Antibody Fv design against ribonuclease VapC

The binder covers a mostly helical face of ribonuclease VapC from an unclassified Methanothrix, where a hydrophobic patch is bordered by lysines, arginines and glutamates.

Target sequence: MIVIDTSVLIDALHRKEAALRKIRELEMKGETLCTTQINVLELYKGAYSPSKSEAALEKVKKLLKAFVVLTIDEDACDIFGELSPELRRRGEAIGDFDELIASIALANEAAILSGDSHFRRVPGLKAVLL

Starting Fv: VH: QVQLQESGPGLVAPSQSLSITCTVSGFALRDYAMNWVRQPPGKGLEWLGMIWPRGRTSYNSALKSRLSISKDNSKSQVFLKMNSLHTDDTARYYCARYSFLGMEYWGQGTTLTVSS VL: DIVLTQSPASLSASVGETVTITCRASGNIDGWLAWYQQKQGKSPQLLVYSGKFLTDGVPSRFSGSGSGTQYSLKINSLQPEDFGSYYCQHNDYDHDTFGGGTKLEIK

This is the structural model for those sequences.
């Protein structure tokens, strides 16, 4: 399982070659393509910025059909509760949304595909950089 | 070494049921979604449906009431079942490995003839 | 459901010619279109994904283009191995549809 981060999903929506080739490569190797509810929220926020775009929202909804959307469950809550203060204590905080995304990925034993190297700060998370 | 091979009955009477098997090798069936596509003689390709790695299915809307796709991961086999056959169901039937952006691996197909 | 209309249905051309095959969608598909080549008696092969990107090993004389509802496959300087049938395909991730096909024959 691999969680596709928001920036990579945005690049896929815009049909950027690097993002599409990487997603295809991972799928061809047998990875289940996933994302999280947090990434979905970020995509919806983007579809309303600077104002609501029905066309952008429809594109987001169609793209998400190709992905397993992972939810915030009890395991993700427990992981986040431990991870977030630990990263802050080390001066390695990556932000609440990214820490939630990482916690959901860890709860599902999934890797993450992101353009953000900050995910490498998360213990036990396999991060693939775009 | 990705290989897909379809096998089926070849000839079936109208109103009967069809079962076609796709046997795969060179990859673990549990990790990939699989498609079924048919091609009537001298005509184009028609998508029939698919099965996801965890067993969710999707079907061509026009054929959904007659189709069932299932699989056995341990035998590396995907099954297409179709009820209430018509002569219009005469075609070559392919399985293909799903990819997010298109189907790169196809079987060679098996011919089904529906005739009285 | 999206309907894909290919044109022409058949086309005759000589080696060295340039040809264009078109695919029109009944609604906006936002570049989510693939092109396949099928040689007689063979299974289809994926040539182009996302409207414009060549799969590995496809010669650069092939190019895909288009947006919205109108898409094209162009083949520059036809070679003997390029003759066969061509299909466009749209995938909205849980449903596929194919165009009616274009048969490309040697003149």
């Amino acid at each position: 399982m691999i969680v596709i981060d928001t920036s990579v999903l945005i690049d896929a929506l815009h049909r950027k070659e690097a993002a599409l080739r990487k997603i295809r490569e991972l799928e061809m190797k047998g990875e289940t393509l996933c994302t999280t509810q947090i990434n979905v929220l970020e995509l919806y926020k983007g579809a309303y910025s600077p104002s609501k775009s029905e066309a952008a929202l429809e594109k987001v909804k169609k793209l998400l059909k190709a992905f397993v959307v992972l939810t915030i469950d009890e395991d993700a809550c427990d992981i986040f509760g431990e991870l977030s203060p630990e990263l802050r204590r080390r001066g390695e905080a990556i932000g609440d949304f990214d820490e939630l995304i990482a916690s959901i990925a860890l709860a599902n034993e999934a890797a993450i595909l992101s353009g953000d190297s900050h995910f490498r700060r998360v213990p036990g998370l396999k991060a693939v950089l775009l | 070494q990705v290989q897909l091979q379809e096998s089926g009955p070849g000839l079936v009477a109208p109103s009967q049921s069809l079962s076609i098997t796709c046997t795969v090798s060179g990859f673990a069936l549990r990790d990939y979604a699989m498609n079924w596509v048919r091609q009537p003689p001298g005509k184009g390709l028609e998508w029939l449906g698919m099965i996801w790695p965890r067993g969710r299915t999707s079907y061509n809307s026009a054929l959904k009431s007659r189709l069932s796709i299932s699989k056995d991961n341990s035998k590396s086999q995907v099954f297409l079942k179709m009820n209430s056959l018509h002569t219009d169901d005469t075609a070559r039937y392919y399985c293909a490995r799903y990819s997010f952006l298109g189907m790169e691996y196809w079987g060679q197909g098996t011919t089904l003839t529906v005739s009285s | 459901d999206i309907v894909l209309t290919q044109s022409p249905a058949s086309l005759s051309a000589s080696v060295g010619e340039t040809v264009t095959i078109t695919c029109r969608a009944s609604g906006n598909i936002d570049g989510w279109l693939a092109w396949y080549q099928q040689k007689q008696g063979k299974s289809p092969q994926l040539l182009v994904y996302s409207g414009k990107f060549l799969t590995d090993g496809v010669p650069s004389r092939f190019s895909g283009s288009g947006s919205g509802t109108q898409y094209s496959l162009k083949i520059n300087s036809l070679q003997p191995e390029d003759f066969g049938s061509y299909y466009c395909q749209h995938n909205d991730y849980d449903h596929d549809t194919f165009g009616g096909g274009t048969k490309l024959e040697i003149k």

Heavy- and light-chain residues carry the prefixes H: and L:, and target residues have none. Numbering is sequential along each chain. Every structure and outcome here comes from computational prediction, not from measurement. Each mutant is built on and compared with the parent, the best design up to that point.

At the start, H:F100 in CDR-H3 sits against L20, I23, L33, L63, A66 and F67. Around it, H:E104 pairs with R24, L:D30 with K59 and L:D56 with R21.

1. L:D30→Q edits a CDR-L1 aspartate that forms a salt bridge with K59 and a backbone hydrogen bond to R15. Predicted affinity falls sharply, and the parent stays. The mutant has no reliable pose to inspect, but glutamine is neutral, so losing the charge pair with K59 is a plausible cause.

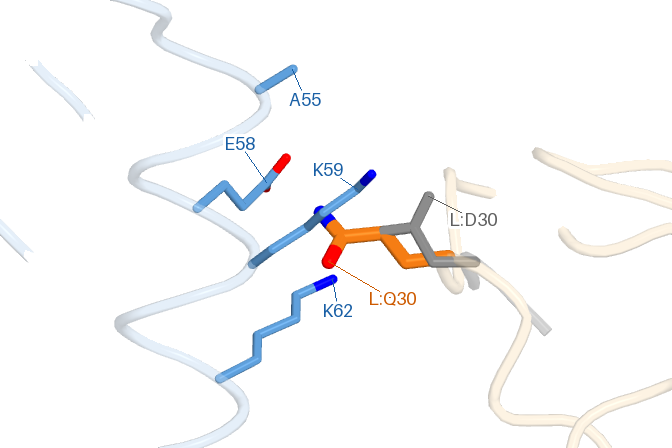
L:D30→Q near target E58, K59 and K62, with the old side chain gray, the new one orange and target residues blue. Here and below, any dashes link polar atoms that lie close in one sampled model; the discussion ignores those that don't recur across predictions.

2. H:S99→N and H:L101→R change CDR-H3 on either side of H:F100. The serine only grazes E27 and M28, while the leucine rests on L20 and R24. The pair is predicted to be severely damaging and is dropped. No dependable complex emerges. An arginine facing R24 could be repelled, but the effects of the two edits cannot be separated.

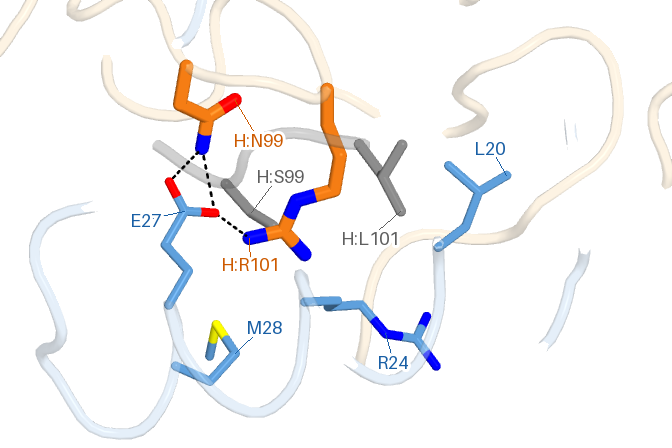
H:S99→N and H:L101→R with target L20, R24, E27 and M28.

3. L:F53→N replaces a CDR-L2 ring that lies against E17 and L20. The mutant is predicted to bind far more weakly and is set aside. Its placement is uncertain, though a small polar amide would probably cover L20 poorly.

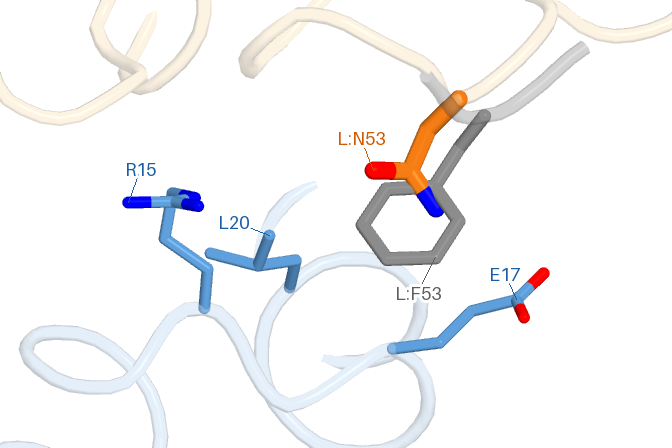
L:F53→N beside target R15, E17 and L20.

4. H:R54→F edits a CDR-H2 residue with no consistent target contact, and H:Y98→A edits a CDR-H3 residue that just brushes E27. Together they are expected to reduce affinity greatly, so neither is kept. There is no trustworthy pose, and the sparse original contacts do not explain the loss. Either residue might help shape its loop.

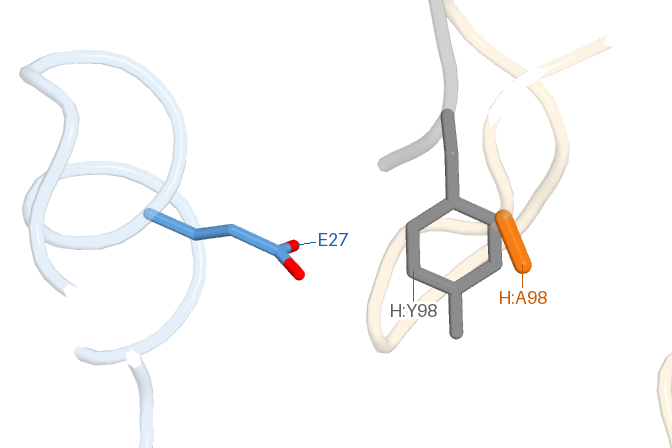
H:Y98→A near target E27.

5. L:F53→R returns to the ring on E17 and L20, this time with a long, positive side chain. Predicted affinity drops steeply, leaving the parent unchanged. The Fv cannot be placed with confidence. Arginine could in principle pair with E17, but it likely replaces the hydrophobic packing poorly and adds positive charge near R15.

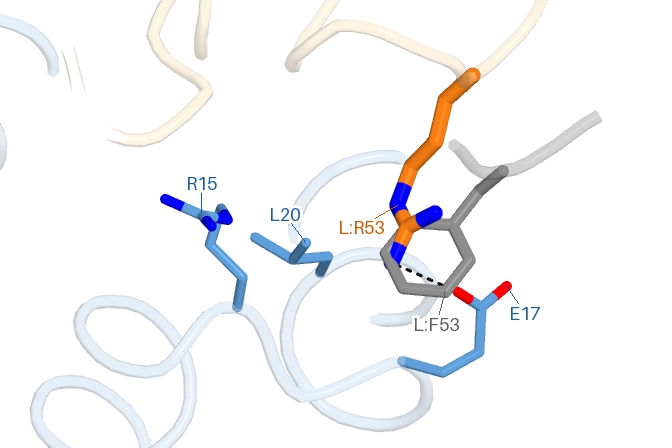
L:F53→R with target R15, E17 and L20.

6. H:S99→G removes the CDR-H3 side chain that grazes E27 and M28, while L:N91→D charges a CDR-L3 position with no lasting target contact. The combination is predicted to be advantageous and becomes the parent. L:D91 forms a salt bridge with K65, and H:G99 lightly touches E27 and A66. Elsewhere, H:D31 meets T32 and L:D56 pairs with R24. The bridge to K65 is an appealing explanation, but glycine may also let the loop settle differently, and neither edit is tested alone.

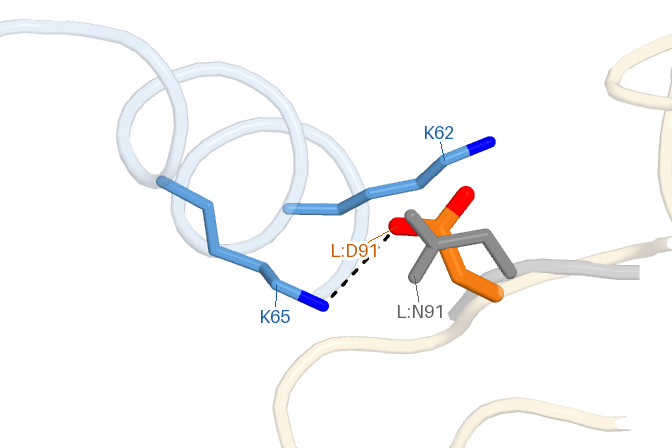
L:N91→D with target K62 and K65, the old binder laid onto the new pose.

7. L:F53→Y adds a hydroxyl to the ring resting on E17 and L20. This is expected to reduce affinity, and phenylalanine stays. Tyrosine keeps both contacts and hydrogen-bonds to the R15 backbone. However, L:S50 loses its backbone hydrogen bond to R15, L:Y49 moves from R24 to L20, and H:E104 comes near the like-charged E27. The milder loss than with asparagine or arginine suggests that the ring matters, while the hydroxyl may unsettle its neighbors.

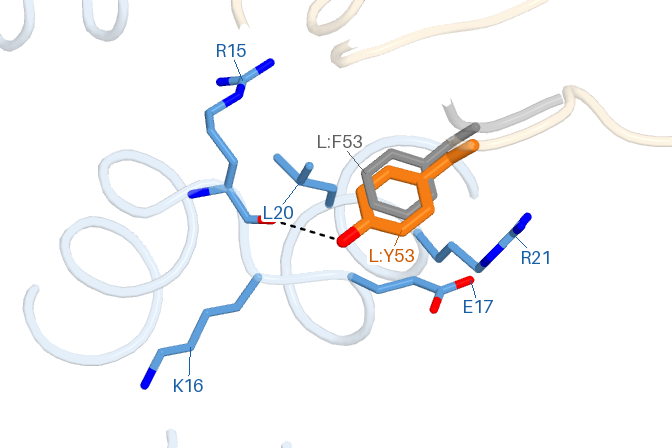
L:F53→Y among target R15, K16, E17, L20 and R21.

8. L:T55→H alters a CDR-L2 threonine that packs against R24. The edit is predicted to be highly damaging and is discarded. With no credible pose, the cause is uncertain, but the larger imidazole may crowd R24, which also contacts H:E104 and L:D56.

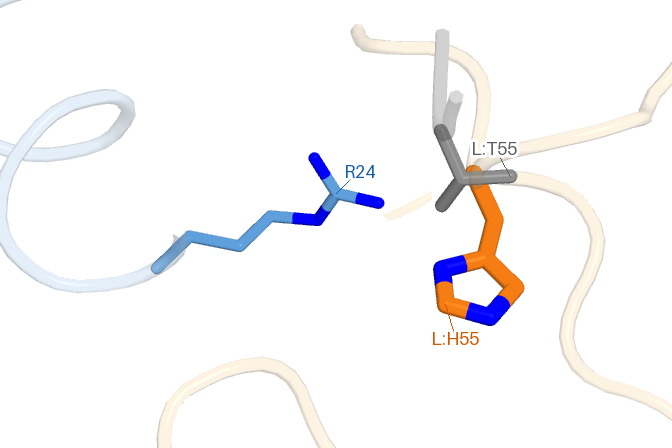
L:T55→H next to target R24.

9. L:D30→L puts a hydrophobic residue in place of the aspartate that packs and pairs with K59. The mutant is predicted to bind much more weakly, so the parent stands. Leucine still touches K59 but cannot form the salt bridge, and H:E104 loses contact with M28. Taken with the glutamine mutant, this suggests that the position needs negative charge, which packing alone does not replace.

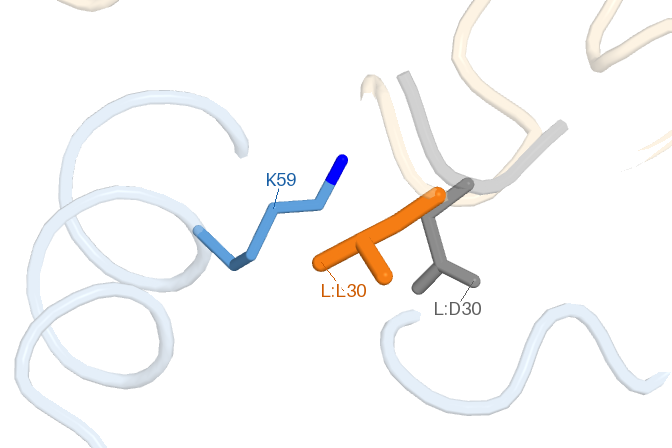
L:D30→L against target K59.

10. H:P53→R edits a CDR-H2 proline that makes no regular contact with the target. Predicted affinity rises, and the mutant is the new parent. Arginine hydrogen-bonds to the backbone of K65 and A66 and packs against F67 and V68. L:D92 gains a salt bridge with K62 while losing a backbone hydrogen bond to K65. L:Y93 takes up packing on K62 as L:W32 leaves it, and H:D31 leaves V68. Arginine probably suits this spot because it can reach the carbonyls exposed at the end of a helix.

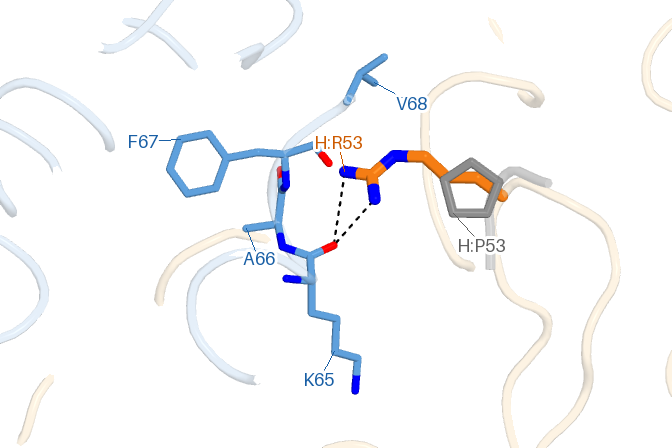
H:P53→R with target K65, A66, F67 and V68.

11. L:Y93→N shrinks a CDR-L3 residue that lies along K61, K62 and K65 and makes a backbone hydrogen bond to K65. Predicted affinity falls, and the edit is not retained. Asparagine keeps that bond and the K62 contact and adds hydrogen bonds to E58 and the K62 backbone, but it no longer packs on K61 or K65. A broad ring over the lysines' aliphatic stems seems worth more than the extra polar bonds.

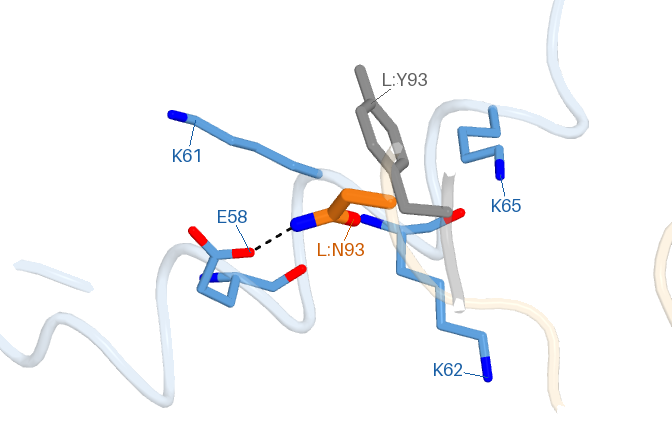
L:Y93→N with target E58, K61, K62 and K65.

12. H:F100→L edits the CDR-H3 ring that touches L20, I23, L63, A66 and F67 and whose backbone hydrogen-bonds to E27. The mutant is predicted to bind more weakly, so the ring remains. Leucine holds most of the patch but loses L63, and the backbone bond goes to R15 instead. H:Y32 and H:R97 pick up E27, while H:E104 and H:Y105 leave M28 and H:R53 loses its bond to A66. The smaller side chain likely underfills the patch and lets the loop shift.

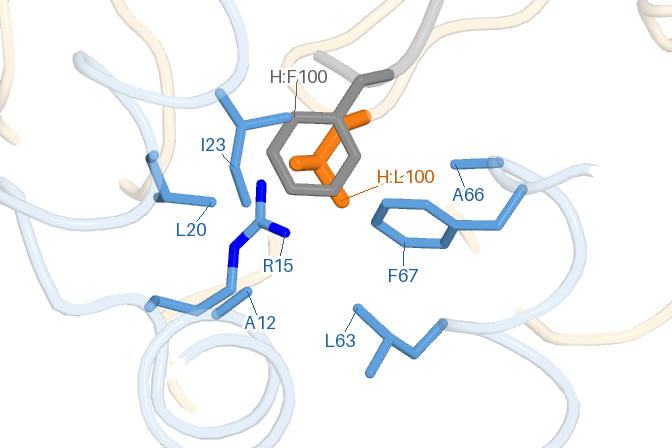
H:F100→L among target L20, I23, L63, A66 and F67.

13. H:D31→N neutralizes a CDR-H1 residue that rests on T32. The edit is expected to enhance affinity and is carried forward. Asparagine packs on both T32 and V68, although L:D56 loses its salt bridge with R24. An amide may be easier to bury against these uncharged residues than a carboxylate, particularly with E31 nearby.

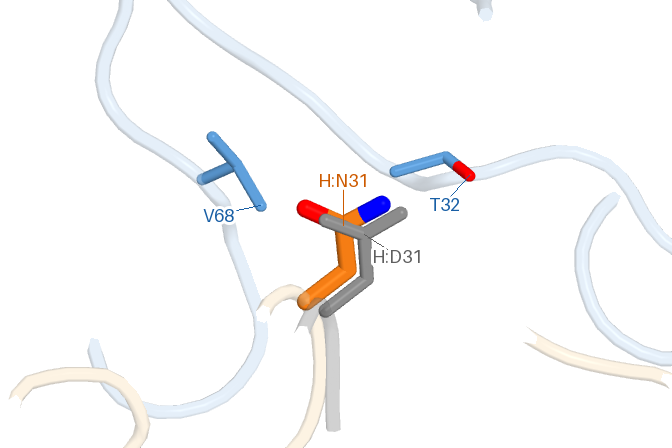
H:D31→N beside target T32 and V68.

14. L:G31→R adds a large side chain where CDR-L1 just skims R15. It is predicted to be damaging, and glycine is kept. Arginine makes only glancing contact with H14 and R15. L:W32 gains L63 and L:D56 regains R24, but the L:S50 backbone bond to R15 and the L:D92 bridge to K62 disappear. Bulk and positive charge beside R15 probably disturb the light chain's fit.

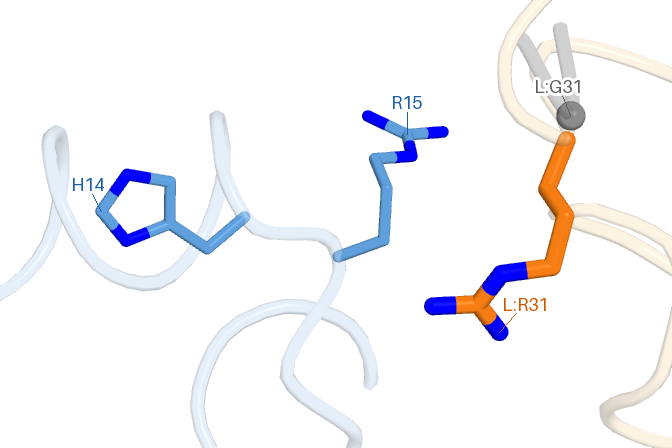
L:G31→R near target H14 and R15.

15. H:A33→V enlarges a CDR-H1 residue that has no stable target contact. The mutant is predicted to bind more tightly and replaces the parent. Valine packs against K65, as L:D91 now does too, while H:R53 loses F67 and L:D56 loses its bridge to R21. The added methyl groups likely fill space around the lysine's stem.

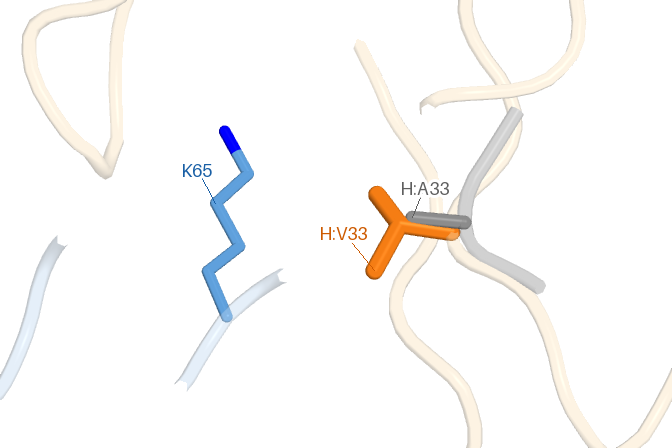
H:A33→V against target K65.

Mutant 15 is the best design overall, carrying H:D31→N, H:A33→V, H:P53→R, H:S99→G and L:N91→D. Its interface is modelled with confidence, and its predicted affinity is far above that of the starting Fv.

Final Fv: VH: QVQLQESGPGLVAPSQSLSITCTVSGFALRNYVMNWVRQPPGKGLEWLGMIWRRGRTSYNSALKSRLSISKDNSKSQVFLKMNSLHTDDTARYYCARYGFLGMEYWGQGTTLTVSS VL: DIVLTQSPASLSASVGETVTITCRASGNIDGWLAWYQQKQGKSPQLLVYSGKFLTDGVPSRFSGSGSGTQYSLKINSLQPEDFGSYYCQHDDYDHDTFGGGTKLEIK

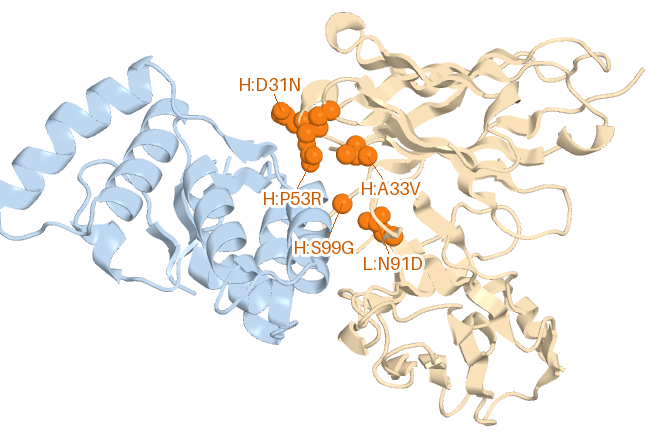
The final complex, with the target pale blue, the binder pale orange and side chains that differ from the start as orange spheres.

Against this target, the predictions favor aromatic cover for the hydrophobic center: phenylalanine at H:100 on the patch around L20, I23, L63 and F67, and at L:53 on E17 and L20. They favor acidic partners for the basic rim, most clearly L:D30 for K59, with L:D91 at K65, L:D92 at K62 and H:E104 at R24 also present in the best model. The lysines appear to want packing along their stems as well, from L:Y93 and H:V33. Toward the end of that helix and the strand beyond, the preferred residues are arginine at H:53, bonding to the K65 backbone, and neutral asparagine at H:31, on T32 and V68.

The predictions disfavor removing the charge at L:30, shrinking the rings at H:100 or L:93, making L:53 more polar, and placing bulky, basic side chains beside R15 or R24. New hydrogen bonds do not reliably make up for lost packing or displaced neighbors.